Biochemist: The target is an endonuclease from Bacteria candidate phyla, possibly just one domain: MYYVYILRSGSNNKYYIGYTSDLNQRIKSHNSGRNKSTKVGIPWKVVHNEQFEDKKSAWLREKQIKDYKGGEAFKKLINGGVA

The starting nanobody, numbered sequentially like the target, is: QVQLQESGGGLVQAGGSLRLSCAASGSISIFSRLGWYRQAPGKQRELVAAITSGGRLTYANSVKGRFTISRDNAANTVYLQMNSLKPEDTAVYYCNVERDLTDDLFEEYWGQGTQVTVSS

Structure prediction before any mutation:
Amino acid sequence: MYYVYILRSGSNNKYYIGYTSDLNQRIKSHNSGRNKSTKVGIPWKVVHNEQFEDKKSAWLREKQIKDYKGGEAFKKLINGGVA
Amino acid sequence: QVQLQESGGGLVQAGGSLRLSCAASGSISIFSRLGWYRQAPGKQRELVAAITSGGRLTYANSVKGRFTISRDNAANTVYLQMNSLKPEDTAVYYCNVERDLTDDLFEEYWGQGTQVTVSS
Repeated sequence: MYYVYILRSGSNNKYYIGYTSDLNQRIKSHNSGRNKSTKVGIPWKVVHNEQFEDKKSAWLREKQIKDYKGGEAFKKLINGGVA
Repeated sequence: QVQLQESGGGLVQAGGSLRLSCAASGSISIFSRLGWYRQAPGKQRELVAAITSGGRLTYANSVKGRFTISRDNAANTVYLQMNSLKPEDTAVYYCNVERDLTDDLFEEYWGQGTQVTVSS
């Protein structure tokens, strides 16, 4: 099982997009400062995730979300729940 | 970061015009996308107009031909010229800016909003 995820920083106005085979472990890694690009924005919270059975599908979906470059498609994902 | 402050809203007669301004506390030239959104009572917030750093324009169908988004990078200000206003345009209007930091990192900022009321 693979996950595509979007994190929201609790300390700044940033979002992070990634994929992983273990979502819980990956979030803990970000919040422990092990990832240089997300260290400044600790703590991070999952605001969106999608599950896939295979790695290629997750990778393609992650690339698609990154290719939104923000915009309306991205805002729909992060606001698809409650504001 | 950046703070955004909208101004120029108010009460206007149908058929009238308003120009909204969004003043940024810092440079707007660093943002990949600048936009105006609106929210009427009881409705979801919707895109009105957006302009990218490359100059690509997007307008909601309901405002095409009537509204024009523009920017002044020297003044760090985003504008929305609203002509031929209709009562259906009544809403709180919000300024939004977005920045791609890396392929993986993204940031955005919202203003507090300015009320536009169009009377019949």

Structural biologist: Every structure and binding effect here is a computer prediction, not a measurement.

Biochemist: The nanobody's E98, in CDR3, touches target G70, hydrogen-bonds to G71's backbone and forms a salt bridge with K75. Tell me if E98D compromises binding.

Structural biologist: Yes, predicted binding is severely compromised, and no reliable complex emerges. Aspartate keeps the charge but may lack the reach here. The starting design remains our template.

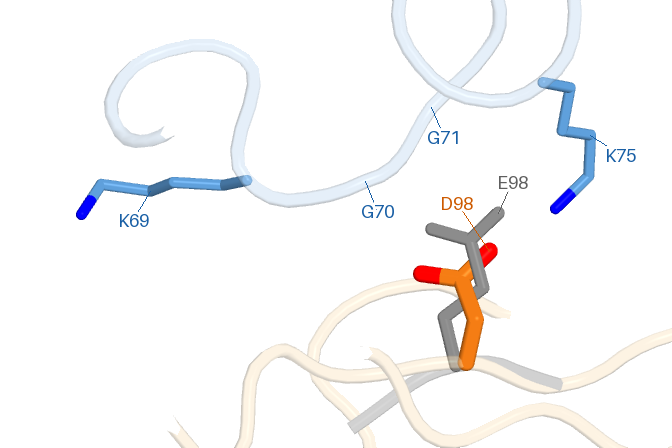
E98D overlaid on the template's pose near target K69, G70, G71 and K75, with the old side chain gray, the new orange and target residues blue. In every panel, a dashed line is a polar contact in that particular model; only those that persist from model to model count as bonds in the text.

Biochemist: E108, also in CDR3, pairs backbones with target N13, packs against and hydrogen-bonds to Y15, and salt-bridges K75. Is binding lower or higher after E108I?

Structural biologist: Higher, by prediction, so this becomes the template. Isoleucine keeps the backbone bond and packs against target Y15 and F74, while nanobody Y37 gains a hydrogen bond to target K75. This aromatic patch probably prefers nonpolar contact to charge.

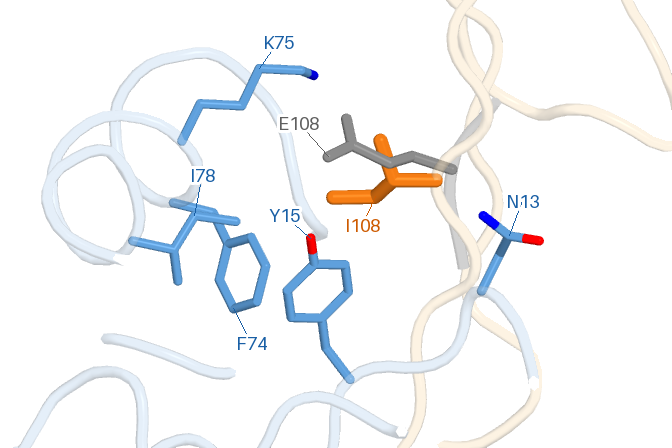
E108I among target N13, Y15, F74, K75 and I78.

Biochemist: Our F106 pairs backbones with target Y15 and rests against I17, K69 and F74. In what direction, if any, would F106R move binding?

Structural biologist: Steeply downward in the prediction, with no credible docking. Arginine likely puts positive charge into a largely nonpolar site beside a lysine.

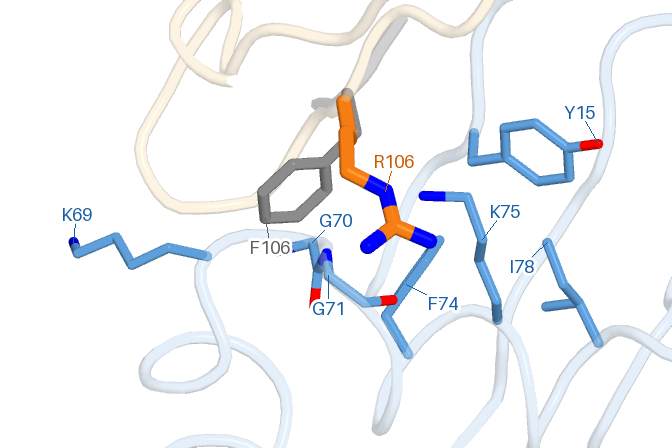
F106R overlaid on the template's pose near target Y15, K69, G70, G71, F74, K75 and I78.

Biochemist: Our L105 touches target Y16 and S37, and Y109 touches N13. Tell me if L105Y and Y109S, together with E98R and F106Y, compromise binding.

Structural biologist: Yes, badly: no convincing complex is predicted. Arginine at 98 could repel target K75, but no single mutation can be blamed.

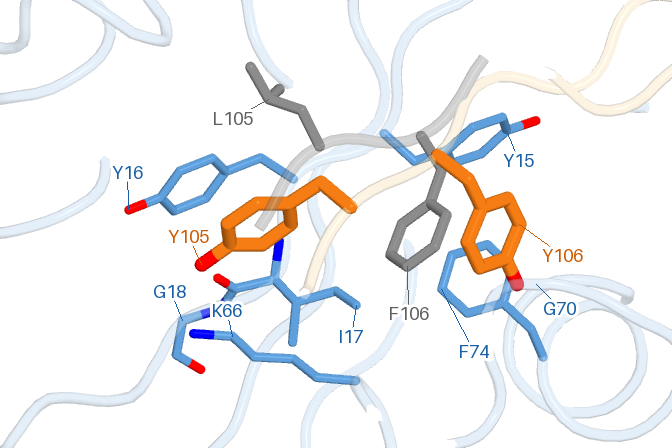
F106Y and L105Y overlaid on the template's pose near target Y15, Y16, I17, G18, K66, G70 and F74.

Biochemist: Our I108 sits against target Y15 and F74. Is binding lower or higher after I108W?

Structural biologist: Predicted binding is far lower, and the placement becomes uncertain. Tryptophan is hydrophobic too, but probably too bulky here.

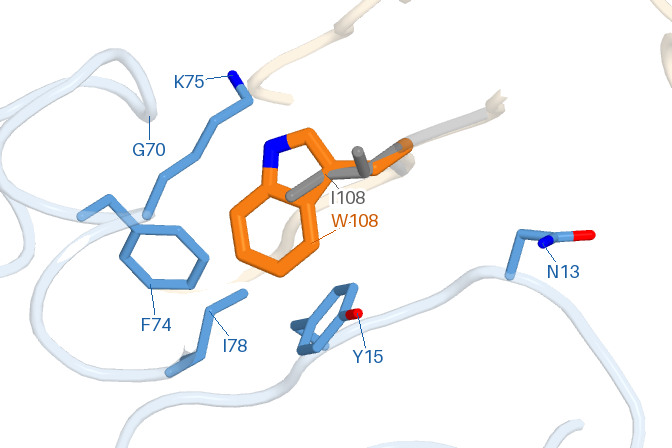
I108W overlaid on the template's pose near target N13, Y15, G70, F74, K75 and I78.

Biochemist: D103 in CDR3 only grazes target K66. Which way, if any, would D103E move binding?

Structural biologist: Predicted binding stays put. The longer acid also just brushes that lysine, and we keep the template.

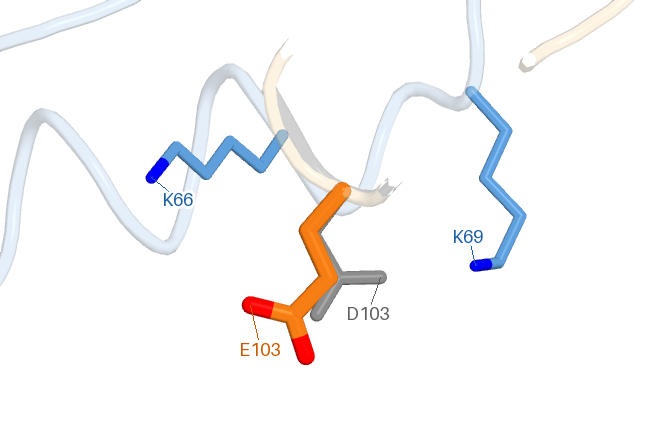
D103E near target K66 and K69.

Biochemist: Tell me if combining E98M, D103I, L105Y and F106R, all at those CDR3 contacts, compromises binding.

Structural biologist: Yes, heavily, with no dependable pose predicted. Two acids near target lysines disappear, but F106R was damaging alone and may be explanation enough.

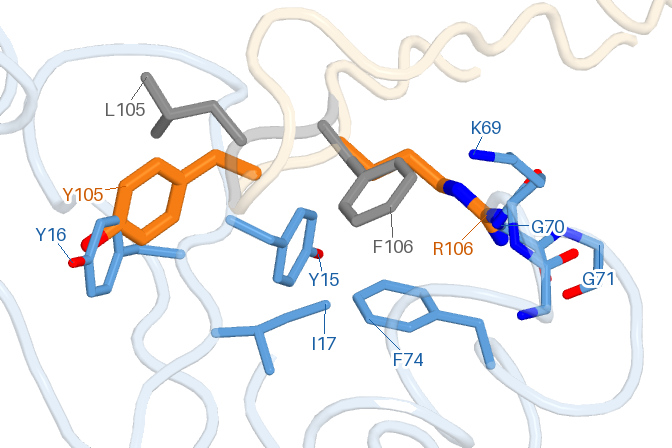
F106R and L105Y overlaid on the template's pose near target Y15, Y16, I17, Y68, K69, G70, G71 and F74.

Biochemist: Our D104 pairs backbones with target I17, packs against Y16 and K66, and salt-bridges the latter. S32 and L34, in CDR1, make no lasting contact. Is binding lower or higher after S32T, L34M, E98D and D104S?

Structural biologist: Higher in the model, and all four carry forward. S104 keeps the backbone pairing and Y16 contact, and hydrogen-bonds to target K66. D98 retains only the K75 salt bridge. Nanobody R33 loses its salt bridge to target E72 but bonds to K69's backbone. No mutation earns individual credit, though E98D, so harmful earlier, evidently depends on context.

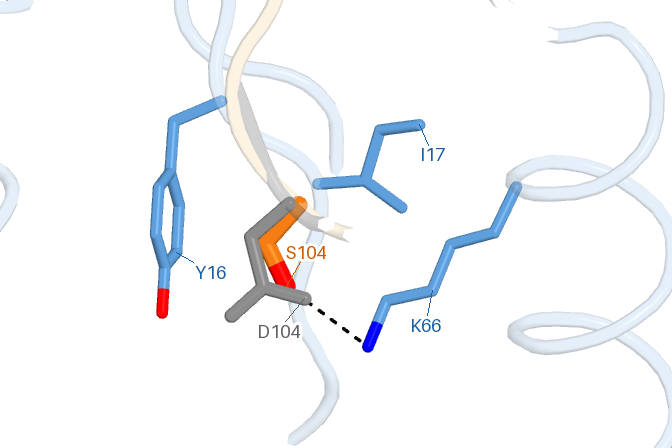
D104S beside target Y16, I17 and K66.

Biochemist: T102 in CDR3 has no steady partner on the target. In what direction would T102S move binding, if at all?

Structural biologist: No direction, by prediction. Serine finds no partner either, so the template stands.

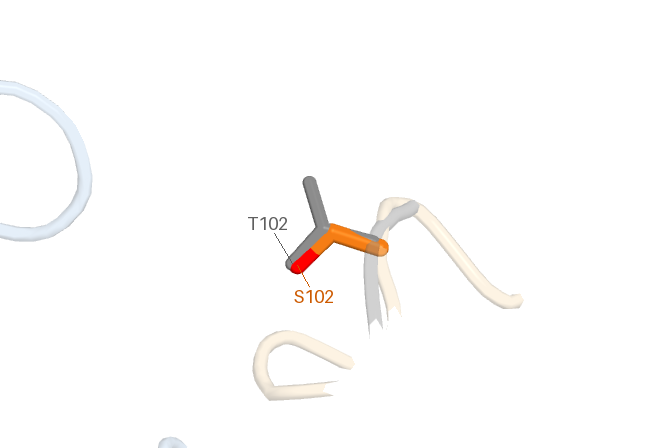
T102S, with no target residue close enough to draw.

Biochemist: I28 in CDR1 also lacks a stable contact. Tell me if I28T compromises binding.

Structural biologist: No, predicted binding is intact but no better. Threonine likewise stays clear of the target, and we retain isoleucine.

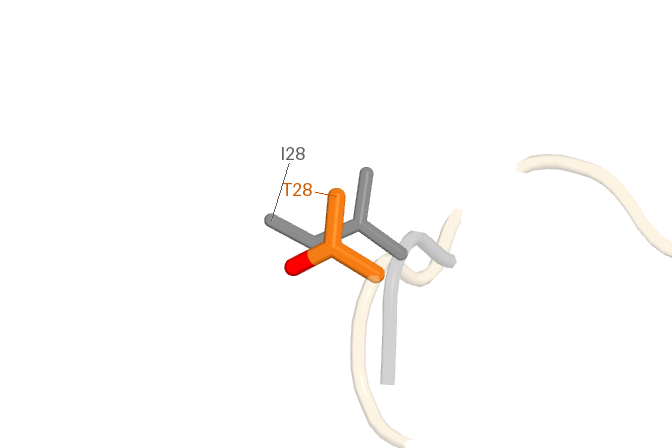
I28T, with no target residue within drawing range.

Biochemist: In CDR1, I30 and T32 lie off the interface, while R33 touches target G71 and bonds to K69's backbone. Our I108 now contacts target Y15, F74 and K75. Is binding lower or higher after I30S, T32N, R33M and I108L?

Structural biologist: Much lower, as modelled. M33 rests on target G70 without the hydrogen bond, and L108 keeps Y15 and K75 but loses F74. Losing arginine's bond is a plausible cause, though this design doesn't isolate it.

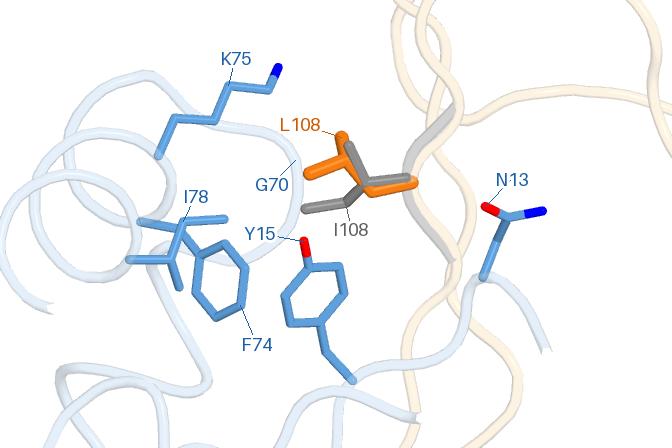
I108L among target N13, Y15, G70, F74, K75 and I78.

Biochemist: Our D98 salt-bridges target K75, while T52, in CDR2, has no regular contact. Which way, if any, would T32D, T52S, D98A and I108Y move binding?

Structural biologist: Sharply downward in the prediction, with no trustworthy pose. Removing the acid could contribute, as could another large ring at 108.

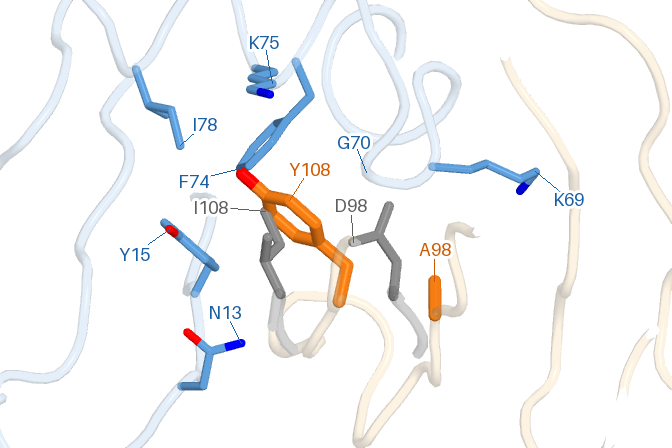
I108Y and D98A near target N13, Y15, K69, G70, F74, K75 and I78.

Biochemist: Our Y109 leans on target N13. Tell me if Y109A compromises binding.

Structural biologist: Yes, predicted binding weakens. Alanine hardly reaches N13, nanobody E107 loses its salt bridge to target K14, and nanobody D100 stops packing against target K69. The ring may help position the loop.

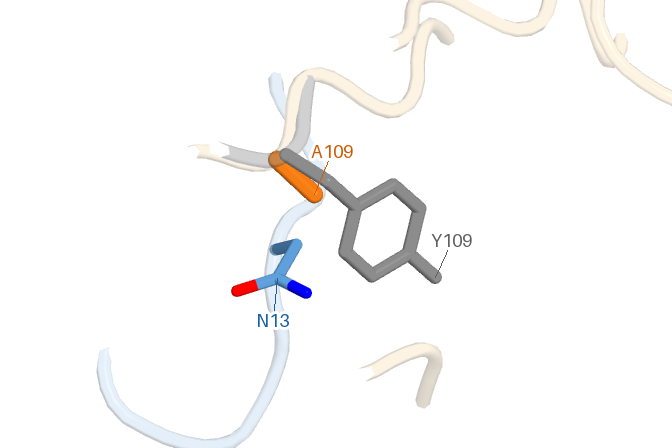
Y109A beside target N13.

Biochemist: L101 in CDR3 packs against target K14. Is binding lower or higher after L101F?

Structural biologist: Lower, computationally. Phenylalanine still touches K14, but our D100 and F106 both lose packing against target K69. Perhaps the ring shifts the loop.

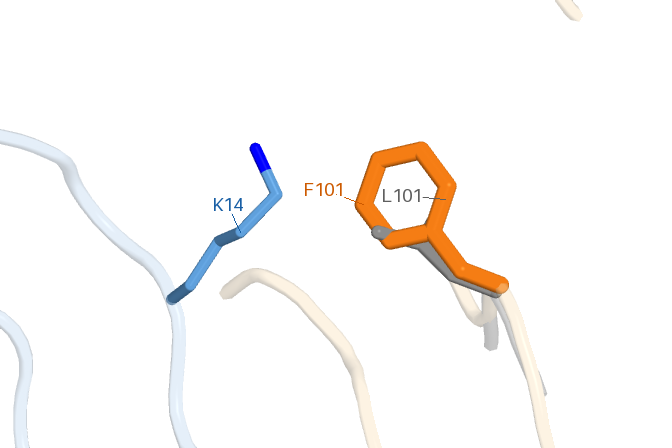
L101F beside target K14.

Biochemist: Back to our I108, against target Y15, F74 and K75. In what direction, if any, would I108L alone move binding?

Structural biologist: Upward in the prediction, making a new template. Leucine keeps the N13 backbone bond and the Y15 and K75 contacts, but loses F74. Our Y37 regains a hydrogen bond to target K75, our T102 backbone bonds to target K69, and our D98 trades its salt bridge for contact with target G70. Leucine's different branching may let the loop settle better. The earlier loss with I108L therefore probably involved the accompanying CDR1 mutations.

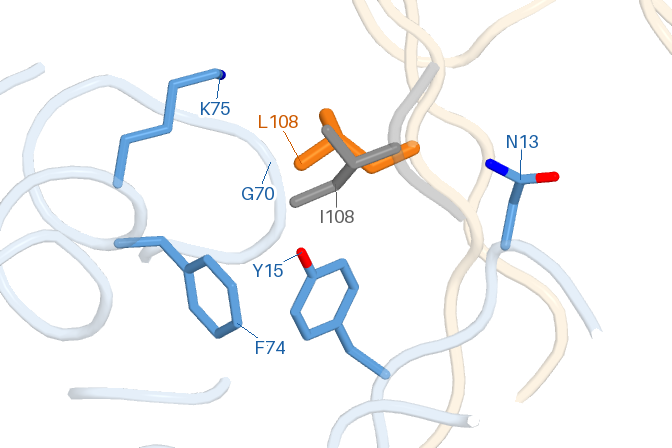
I108L among target N13, Y15, G70, F74 and K75.

Biochemist: D100 in CDR3 only skims target K69. Tell me if D100S compromises binding.

Structural biologist: Yes, the predicted loss is large. Serine skims K69 too, so direct contact doesn't explain it. Our R33 loses its bond to target K69 and sits near the like-charged K75, while our Y37 switches from target K75 to E72. Aspartate may help organize this network.

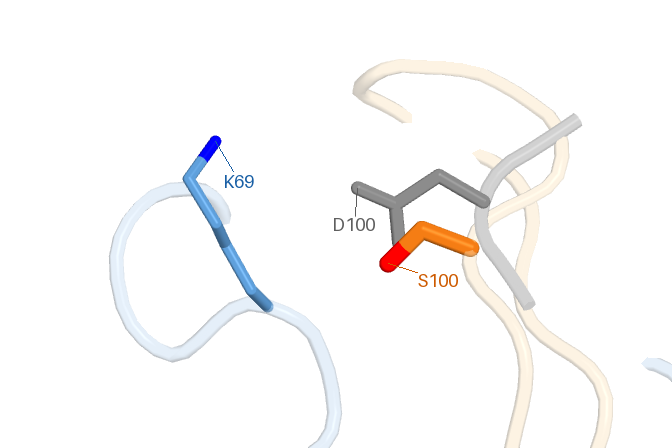
D100S near target K69.

Biochemist: Our L105 now lies against target K14 and Y16. Is binding lower or higher after L105E?

Structural biologist: Far lower, in the model. Glutamate salt-bridges K14 and still touches Y16, while our D103 loses packing against target K66. The new charge pair probably cannot repay stripping water from an acid and giving up leucine's nonpolar surface.

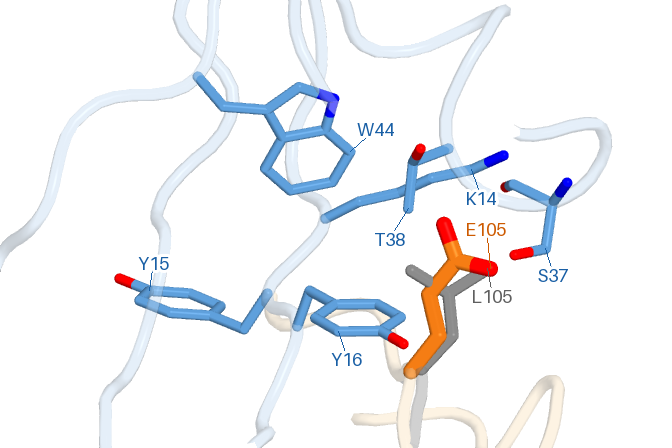
L105E among target K14, Y15, Y16, S37, T38 and W44.

Biochemist: Which design is best overall?

Structural biologist: The one with S32T, L34M, E98D, D104S and E108L, confidently docked and predicted to bind far better than the start: QVQLQESGGGLVQAGGSLRLSCAASGSISIFTRMGWYRQAPGKQRELVAAITSGGRLTYANSVKGRFTISRDNAANTVYLQMNSLKPEDTAVYYCNVDRDLTDSLFELYWGQGTQVTVSS

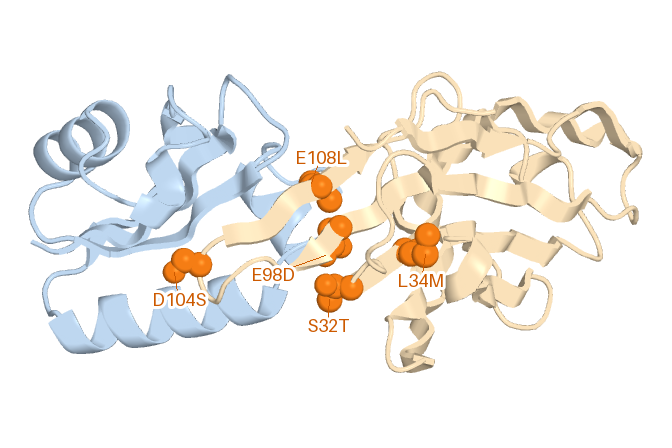
The final complex, with the target pale blue, the nanobody pale orange and side chains that differ from the start as orange spheres.

Biochemist: What does this target want from a binder?

Structural biologist: The predictions favor a CDR3 that pairs its backbone at 104, 106 and 108 with target I17, Y15 and N13. They favor phenylalanine at 106 against target Y15, I17 and F74, and a medium aliphatic side chain at 108, ideally leucine. Leucines at 101 and 105 cover target K14, and tyrosine at 109 meets target N13.

Around that core, polar groups engage the target's lysines: our D103 and S104 at K66, R33 at K69's backbone, and Y37 and N96 at K75. The models favor keeping D100, and every design lacking an acid at 98 fares poorly, although each carries other mutations. They disfavor arginine at 106, glutamate at 105, alanine at 109 and large rings at 101 or 108. Even on this lysine-rich surface, an extra salt bridge is no guarantee of better predicted binding.